# Refining a minibinder against a Companilactobacillus transcription regulator

The target is a transcription regulator from Companilactobacillus.

Target sequence: MDRIFGILIKNVSNDLNRDAEKFAVTLDLTRMQMSIIDYIARNESDRDIFQKDIEKEFNIRRASATSALKLMEKKDLLVRVPTQKDARLKRLILTTKSRQMTEKISDYFETTENMVNQIVGAKKISTVKEGLTKISDYFNK

Starting binder: MTKRERALKELQRLFLRFIDLFVAHVTGGMKSEKKFKKAERALAREGDAYKRFIDSDPAAAKDPKAQRHRRLIKQFSEIIDDARGMLQEYLAAQ

Structure prediction before any mutation:
Amino acid sequence: MDRIFGILIKNVSNDLNRDAEKFAVTLDLTRMQMSIIDYIARNESDRDIFQKDIEKEFNIRRASATSALKLMEKKDLLVRVPTQKDARLKRLILTTKSRQMTEKISDYFETTENMVNQIVGAKKISTVKEGLTKISDYFNK
Amino acid sequence: MTKRERALKELQRLFLRFIDLFVAHVTGGMKSEKKFKKAERALAREGDAYKRFIDSDPAAAKDPKAQRHRRLIKQFSEIIDDARGMLQEYLAAQ
Repeated sequence: MDRIFGILIKNVSNDLNRDAEKFAVTLDLTRMQMSIIDYIARNESDRDIFQKDIEKEFNIRRASATSALKLMEKKDLLVRVPTQKDARLKRLILTTKSRQMTEKISDYFETTENMVNQIVGAKKISTVKEGLTKISDYFNK
Repeated sequence: MTKRERALKELQRLFLRFIDLFVAHVTGGMKSEKKFKKAERALAREGDAYKRFIDSDPAAAKDPKAQRHRRLIKQFSEIIDDARGMLQEYLAAQ
């Protein structure tokens, strides 16, 4: 049996990231900034979003999340608002600059999701996603 | 542009005005009580303008975007309540 699974994952990830980077540049964003904006926009009406949620969602280290969020704040893409209970715990809130982009960003990710579903096939895509999730869960114990 | 498209565009405009004021308020640093109340009243007026538009357009009120905006305006009003509490504690300690 050929040991190609890791190469396939790396290549698909690179291909998807390159496509997302091309789109993000049209909005003067990095791929990560675009992804964070999309995540906050999709979830903020259901719950407060904190840095720890970004770390978990994107599987990145705290230092990397901190650096990304500080740069986004400097670019006026989001603000960090302290909570009364714990001033060290800060909510991530999108600015109007980001909110003017959220529909285009959402359309990009939805279009890409639909394209991947069509390429893989509607009957198989759930199995593929489940398998990837199980692998990720194993390594993030 | 259709009637629905115009209404949704107006909803977005009003929501972004609310967001602008909210962000300015929460990032403006420590304010005097007078300045805080002035900013709080300005924010309330924009929230009310949004509500009045929805009340005047039942079709717009049913749109999922309007529902999301209303939840966020409520949620952000609660954040302002938190900020007011922190200001009151600070002033009491002076």

Every structure and every change in binding described here is a computed prediction, and none has been measured.

## Helices 1 and 4 against the target's strands

Round 1 introduces T27R and I80V into the binder, and the modelled interface improves. On helix 1, Thr27 rests against target Val79; Arg27 keeps that contact and adds a salt bridge to target Asp76. Position 80, on helix 4, has no lasting target contact before or after, though nearby binder Asp82 loses its salt bridge to target Arg91. The new charge pair may help, but neither substitution is tested alone. Both enter the working design.

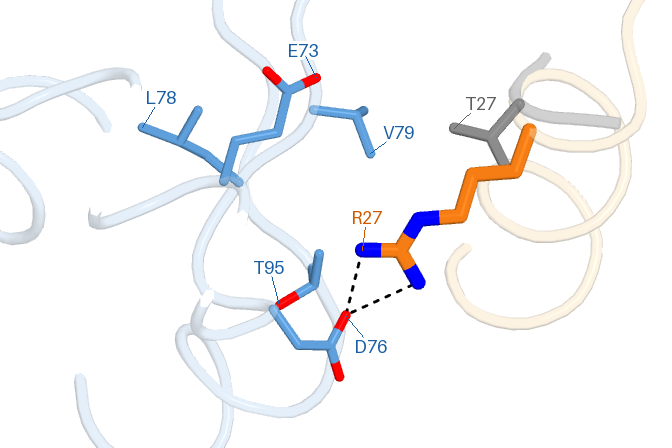
T27R, with the old side chain in gray, the new one in orange, and target residues including Asp76 and Val79 in blue. In every panel, a dashed line is a polar contact in that particular model; the description keeps to bonds found in a majority of the models.

Round 2 pairs V23L with F76M and ranks worse than the working design. Leu23 stays against target Val79 but trades target Thr95 for Val81, while Met76 loses the contact that the phenylalanine ring makes with target Ile93. The binder shifts, and its Phe15 and Leu16 leave target Arg99. Both replacements are hydrophobic, which suggests that shape matters too.

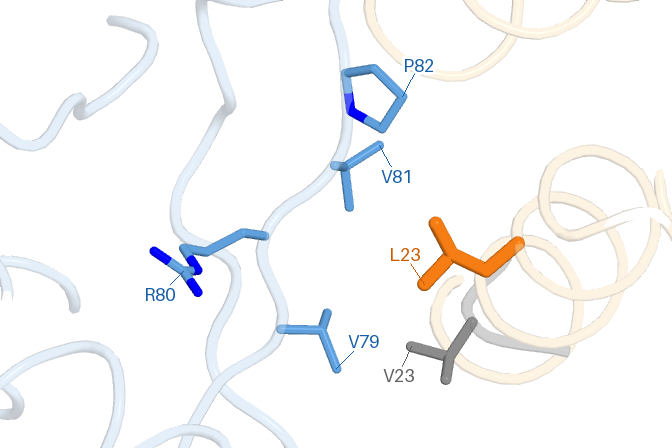
V23L beside target Val79 and Val81, with the old binder laid onto the new pose.

Round 3, F15L with I79L, is strongly disfavored by the calculation. Phe15 lies against target Arg99, as aromatic rings often do with arginine, and Leu15 does not hold that contact. Leu79 sits more firmly against target Arg91 and Ile93 than isoleucine does. The lost ring is a plausible cause, although the pair leaves this open.

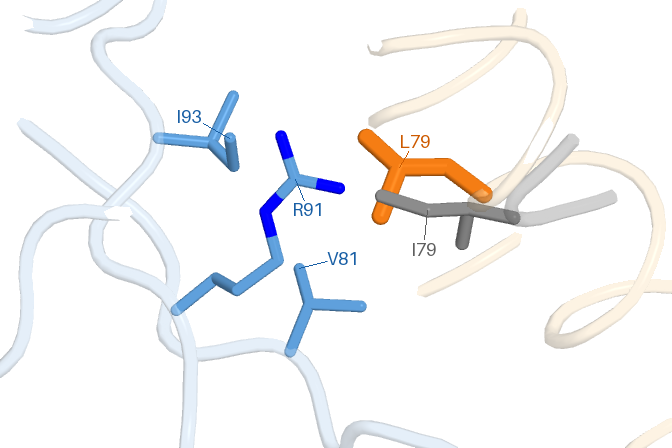
I79L among target Val81, Arg91 and Ile93.

In round 4, L16Y, D20R and V23F send computed binding sharply down. Tyr16 keeps leucine's partners, target Thr96 and Arg99, but Arg20 gives up aspartate's contact with target Thr96. The larger Phe23 extends to target Ile93 and Leu94, while binder Ile19 comes away from target Thr95 and Thr96. Added bulk may be unseating helix 1.

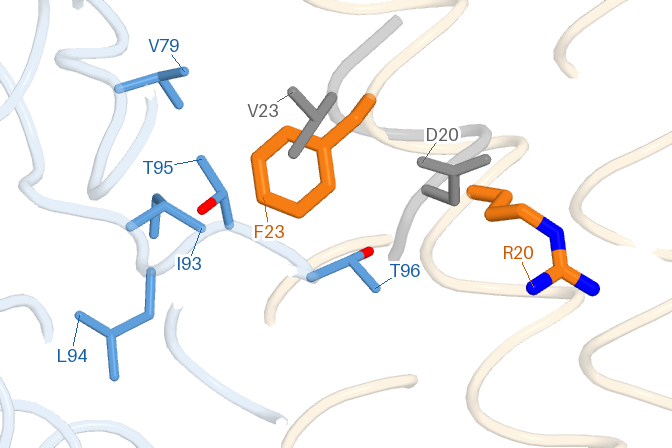
V23F and D20R with target Val79 and the stretch from Ile93 to Thr96.

Round 5 combines V26S, R27E and Q75N, and the modelled interface deteriorates. Ser26 only grazes target Val81, where valine makes a hydrophobic contact. Glu27 puts a negative charge near target Asp76, so repulsion probably replaces attraction. The shorter Asn75 keeps a hydrogen bond to the backbone of target Ser45 but loses the one to target Arg91. Any of these could contribute.

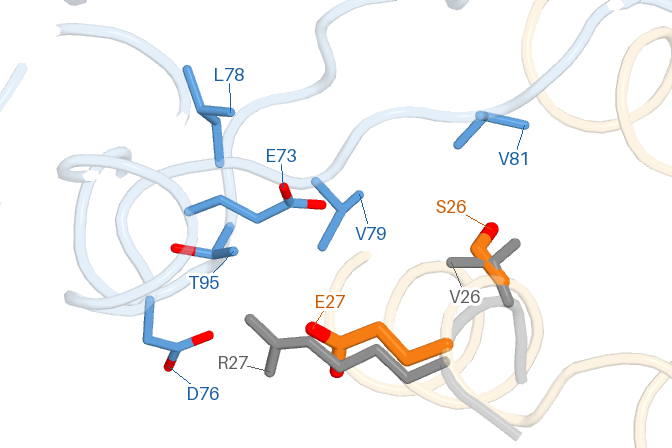
R27E and V26S near target Asp76, Val79 and Val81.

Round 6 tries F22M, R68Y and F76Y, which rank far worse. The side chain at 22 moves from target Ile93 to Val79 and Val81, and Tyr76 also lets go of target Ile93. Tyr68 meets target Ser45 as arginine does. The binder changes pose and sheds helix 1 contacts with target Thr95, Thr96 and Arg99, so the original phenylalanines may help position it.

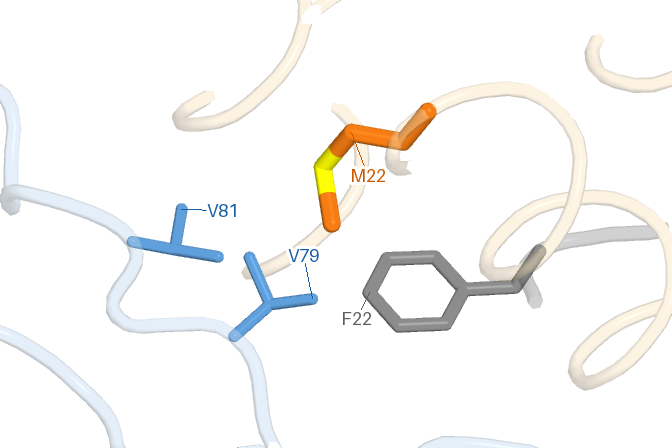
F22M beside target Val79 and Val81, with the old binder superimposed on the new pose.

Round 7, R27N with I79L, is predicted to be harmless but brings no gain, so the working design stays. Asn27 gives up the salt bridge to target Asp76 and only skims target Val79, while Leu79 now settles against target Val81 and Thr83. Either the bridge is dispensable or leucine compensates. Tolerance of I79L here also points toward F15L as the problem in round 3.

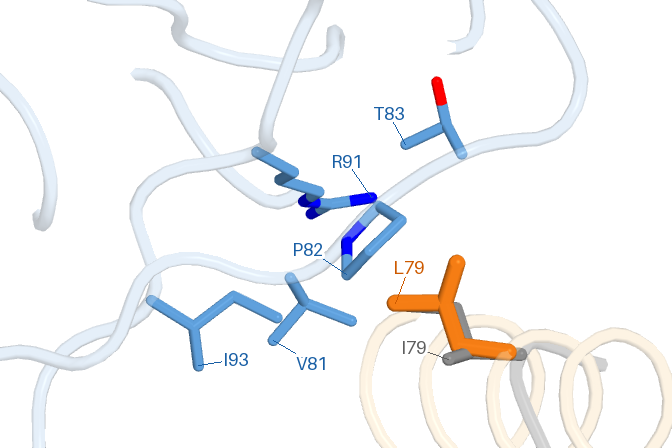
I79L with target Val81, Thr83, Arg91 and Ile93.

## Helix 4, from target Ser45 to target Gln84

With R68L and L72V in round 8, computed binding goes down. Leu68 scarcely reaches target Ser45, against which arginine rests, whereas Val72 retains leucine's contacts with target Glu44 and Ser45. A long, positive side chain at 68 may suit this acidic neighborhood better, but a cost from valine, a poorer helix former than leucine, cannot be excluded.

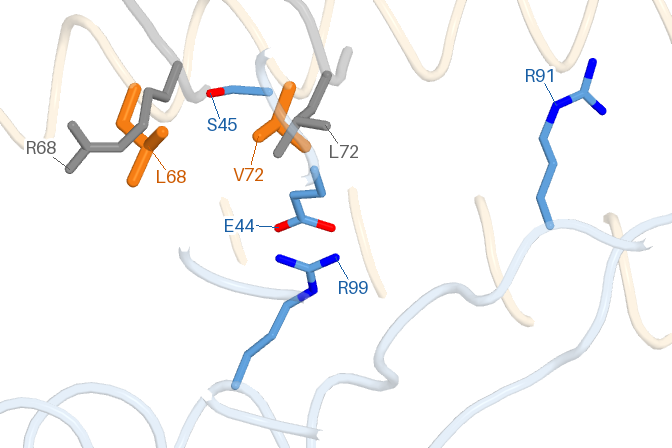
L72V and R68L near target Glu44 and Ser45.

Round 9 brings K37R, E46Y and M86Q, and the calculation favors the set. Gln86 keeps methionine's contact with target Gln84, and its amide adds a hydrogen bond to the backbone of target Pro82. Positions 37 and 46, on helix 2, make no persistent target contact in either form. Elsewhere, binder Phe22 leaves target Ile93 and joins binder Met30 against target Val81. No single substitution can take the credit, and all three join the working design.

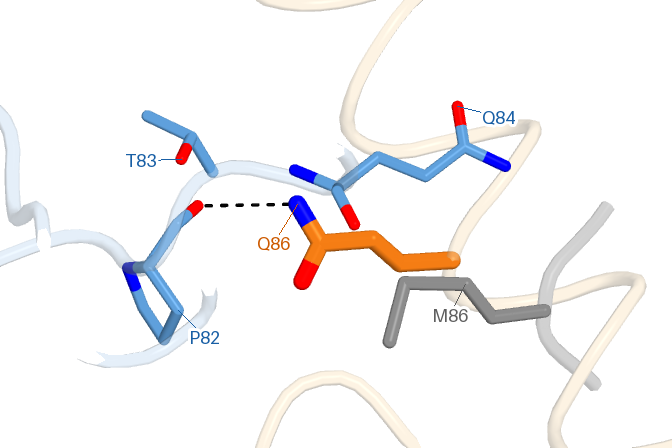
M86Q alongside target Pro82, Thr83 and Gln84.

Round 10 tests R71K and E89R, which rank about level with the new working design and are not kept. Lys71 reproduces arginine's contact with target Ser45 and its salt bridge to target Asp46. Arg89, like glutamate, hydrogen bonds to target Gln84, though it lies less snugly there. A neutral amide can both donate and accept hydrogen bonds, which may explain why reversing the charge is tolerated.

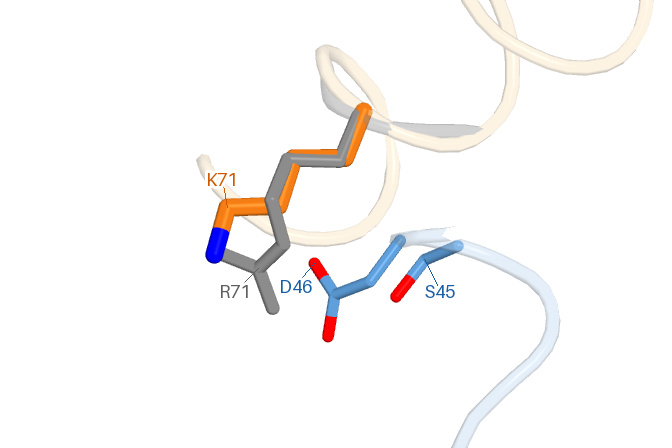
R71K next to target Ser45 and Asp46.

## Around target Arg99 and Glu44

Round 11, L16Q with I19Y, is predicted to be very harmful. Gln16 loses leucine's contact with target Thr96 and only brushes target Arg99. Tyr19 forms hydrogen bonds to target Arg99 and the backbone of target Leu94, but leaves target Thr95 and Thr96. Binder Phe76 also parts from target Glu44 and Ile93. The new polar bonds apparently cannot replace the original nonpolar fit.

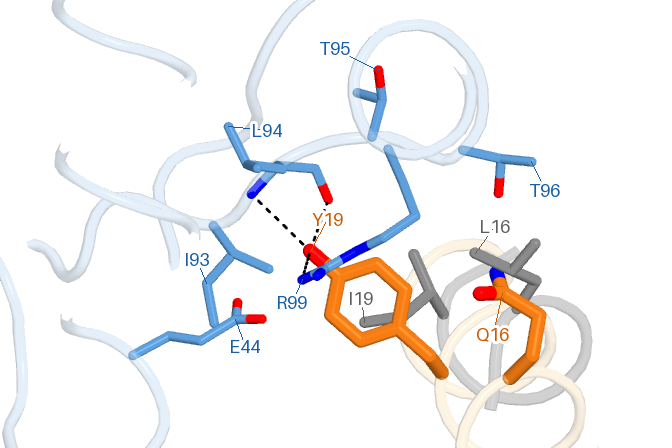
I19Y and L16Q with target Leu94, Thr95, Thr96 and Arg99.

In round 12, I19E, Q75W and F76Y make the modelled interface deteriorate markedly. Glu19 gains a salt bridge to target Arg99 but forfeits isoleucine's contacts with target Thr95 and Thr96. Trp75 preserves the hydrogen bond to target Asp48 and spreads onto target Glu44 and Ile93, while Tyr76 retains only the latter. As in round 11, leaving the threonines is a possible cause, though it is not isolated.

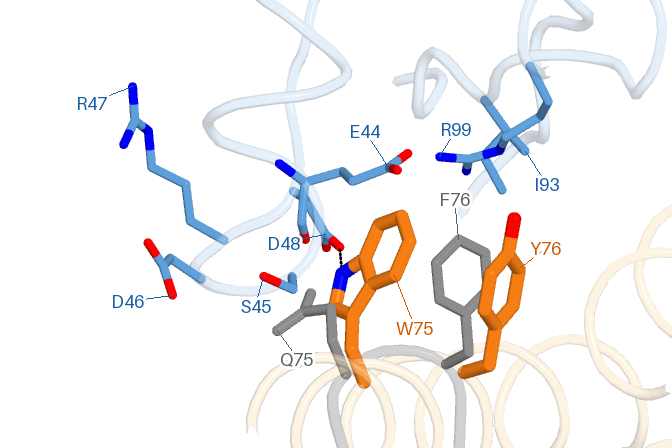
Q75W and F76Y among target Glu44, Ser45, Asp48 and Ile93.

Round 13 makes L72Q and Q86M, and computed binding hardly moves. Gln72 loosens leucine's contact with target Glu44 and Ser45. The restored Met86 lacks the backbone hydrogen bond but lies along target Pro82, Thr83 and Gln84. That bond therefore seems unnecessary, and may not explain the gain in round 9. The working design keeps Leu72 and Gln86.

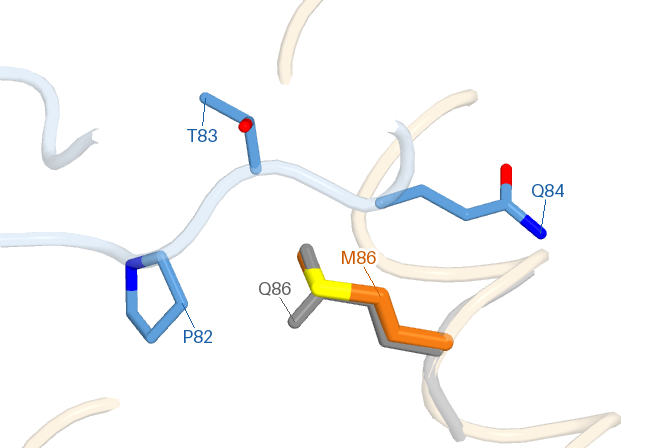
Q86M beside target Pro82, Thr83 and Gln84.

Round 14, F15H with R71G, ranks about the same and is set aside. His15 stays against target Arg99 and adds a hydrogen bond to it. Compared with leucine in round 3, this suggests that a flat ring is the useful feature. Gly71 has no side chain to pair with target Asp46, so that salt bridge is either minor or offset by histidine.

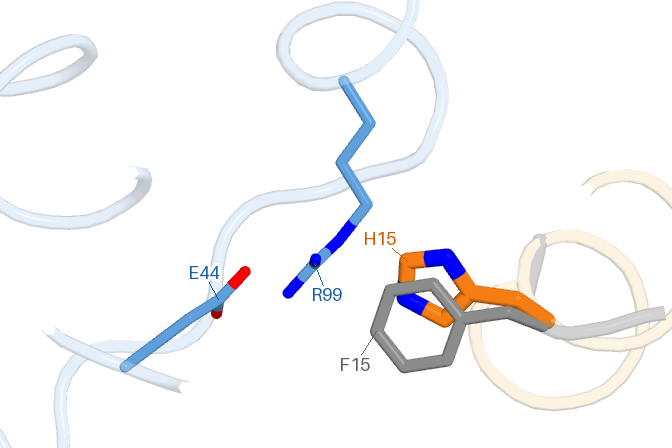
F15H with target Glu44 and Arg99.

For Q12K, K31T and Q88R in round 15, the calculation shows no clear preference, and none is adopted. Lys12 comes just within reach of target Glu103, whereas glutamine has no regular partner. Binder positions 31 and 88 stay out of sustained contact, which fits the neutral result.

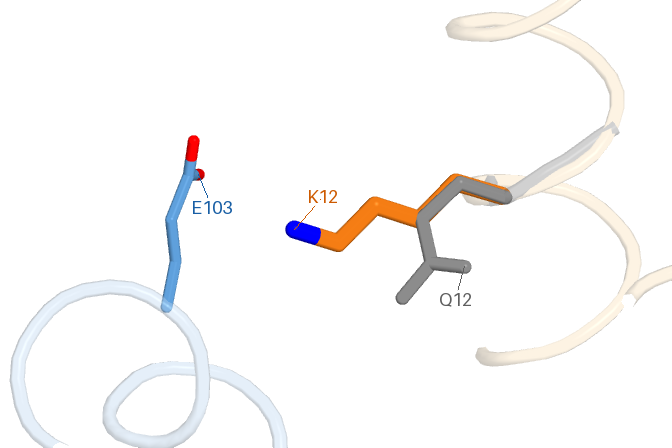
Q12K near target Glu103.

Round 16 applies L72F and E89Q, a pair predicted to be neutral and not carried forward. Phe72 meets target Glu44 and Ser45 just as leucine does, suggesting room for a larger side chain. Gln89 still touches target Gln84 but lacks glutamate's hydrogen bond, at no evident net cost.

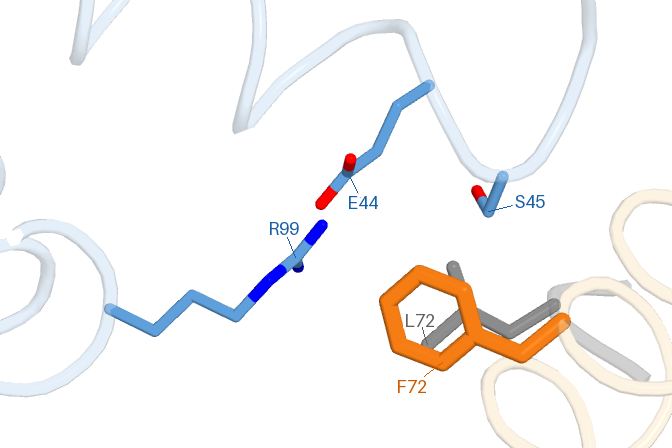
L72F with target Glu44, Ser45 and Arg99.

Round 17 combines L16I, I19F and V26T, and computed binding falls steeply. Ile16 loses target Arg99 and keeps only a glancing contact with target Thr96. Phe19 retains target Thr95 and Thr96 but exchanges target Arg99 for Ile93. The more polar Thr26 gives up valine's close fit against target Val79 and Val81. Keeping position 19 on the threonines is evidently not enough; the fit along the whole helix face probably matters.

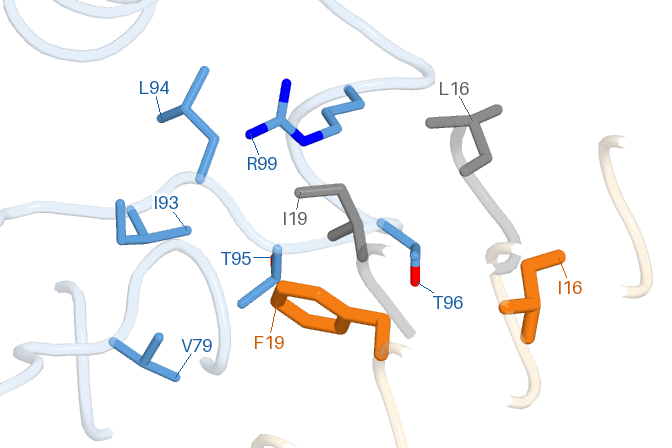
I19F and L16I near target Ile93, Thr95, Thr96 and Arg99.

## The interface as a whole

The best design is the working design from round 9. It carries T27R, K37R, E46Y, I80V and M86Q, ranks far better than the start, and has a confidently predicted interface.

Final binder: MTKRERALKELQRLFLRFIDLFVAHVRGGMKSEKKFRKAERALARYGDAYKRFIDSDPAAAKDPKAQRHRRLIKQFSEIVDDARGQLQEYLAAQ

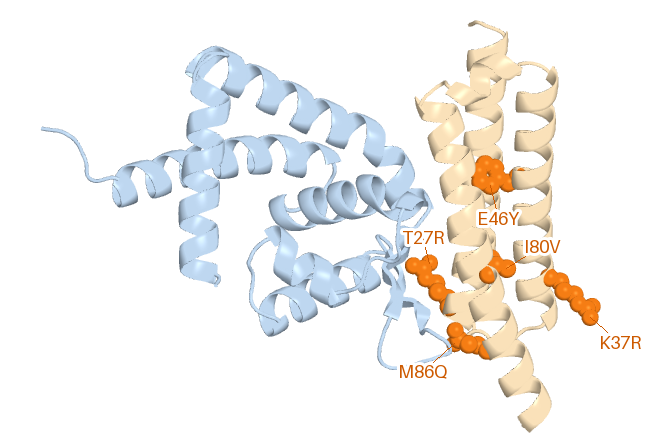
The final complex, with the target in pale blue, the binder in pale orange and the side chains that differ from the start as orange spheres.

On binder helix 1, the predictions favor a closely fitted hydrophobic face: a ring at 15 against target Arg99, Leu16 and Ile19 around target Thr96 and Arg99, and Phe22, Val23 and Val26 over target Val79 and Val81. Arginine at 27 complements target Asp76, although a variant with asparagine is tolerated.

On helix 4, they favor Phe76 against target Ile93, with polar side chains around it: Arg68 by target Glu44, Gln75 by target Asp48, and Asp82 by target Arg91, the last never varied. Positions 71, 72, 86 and 89 appear more permissive.

The calculations argue against adding bulk or polarity at binder positions 16, 19, 23 and 26, replacing Phe76, or placing an acidic side chain at 27, even when new hydrogen bonds or salt bridges appear. Because every round changes several residues, these preferences are inferences from combinations. Overall, the predictions favor keeping the hydrophobic contacts intact while varying the residues around them.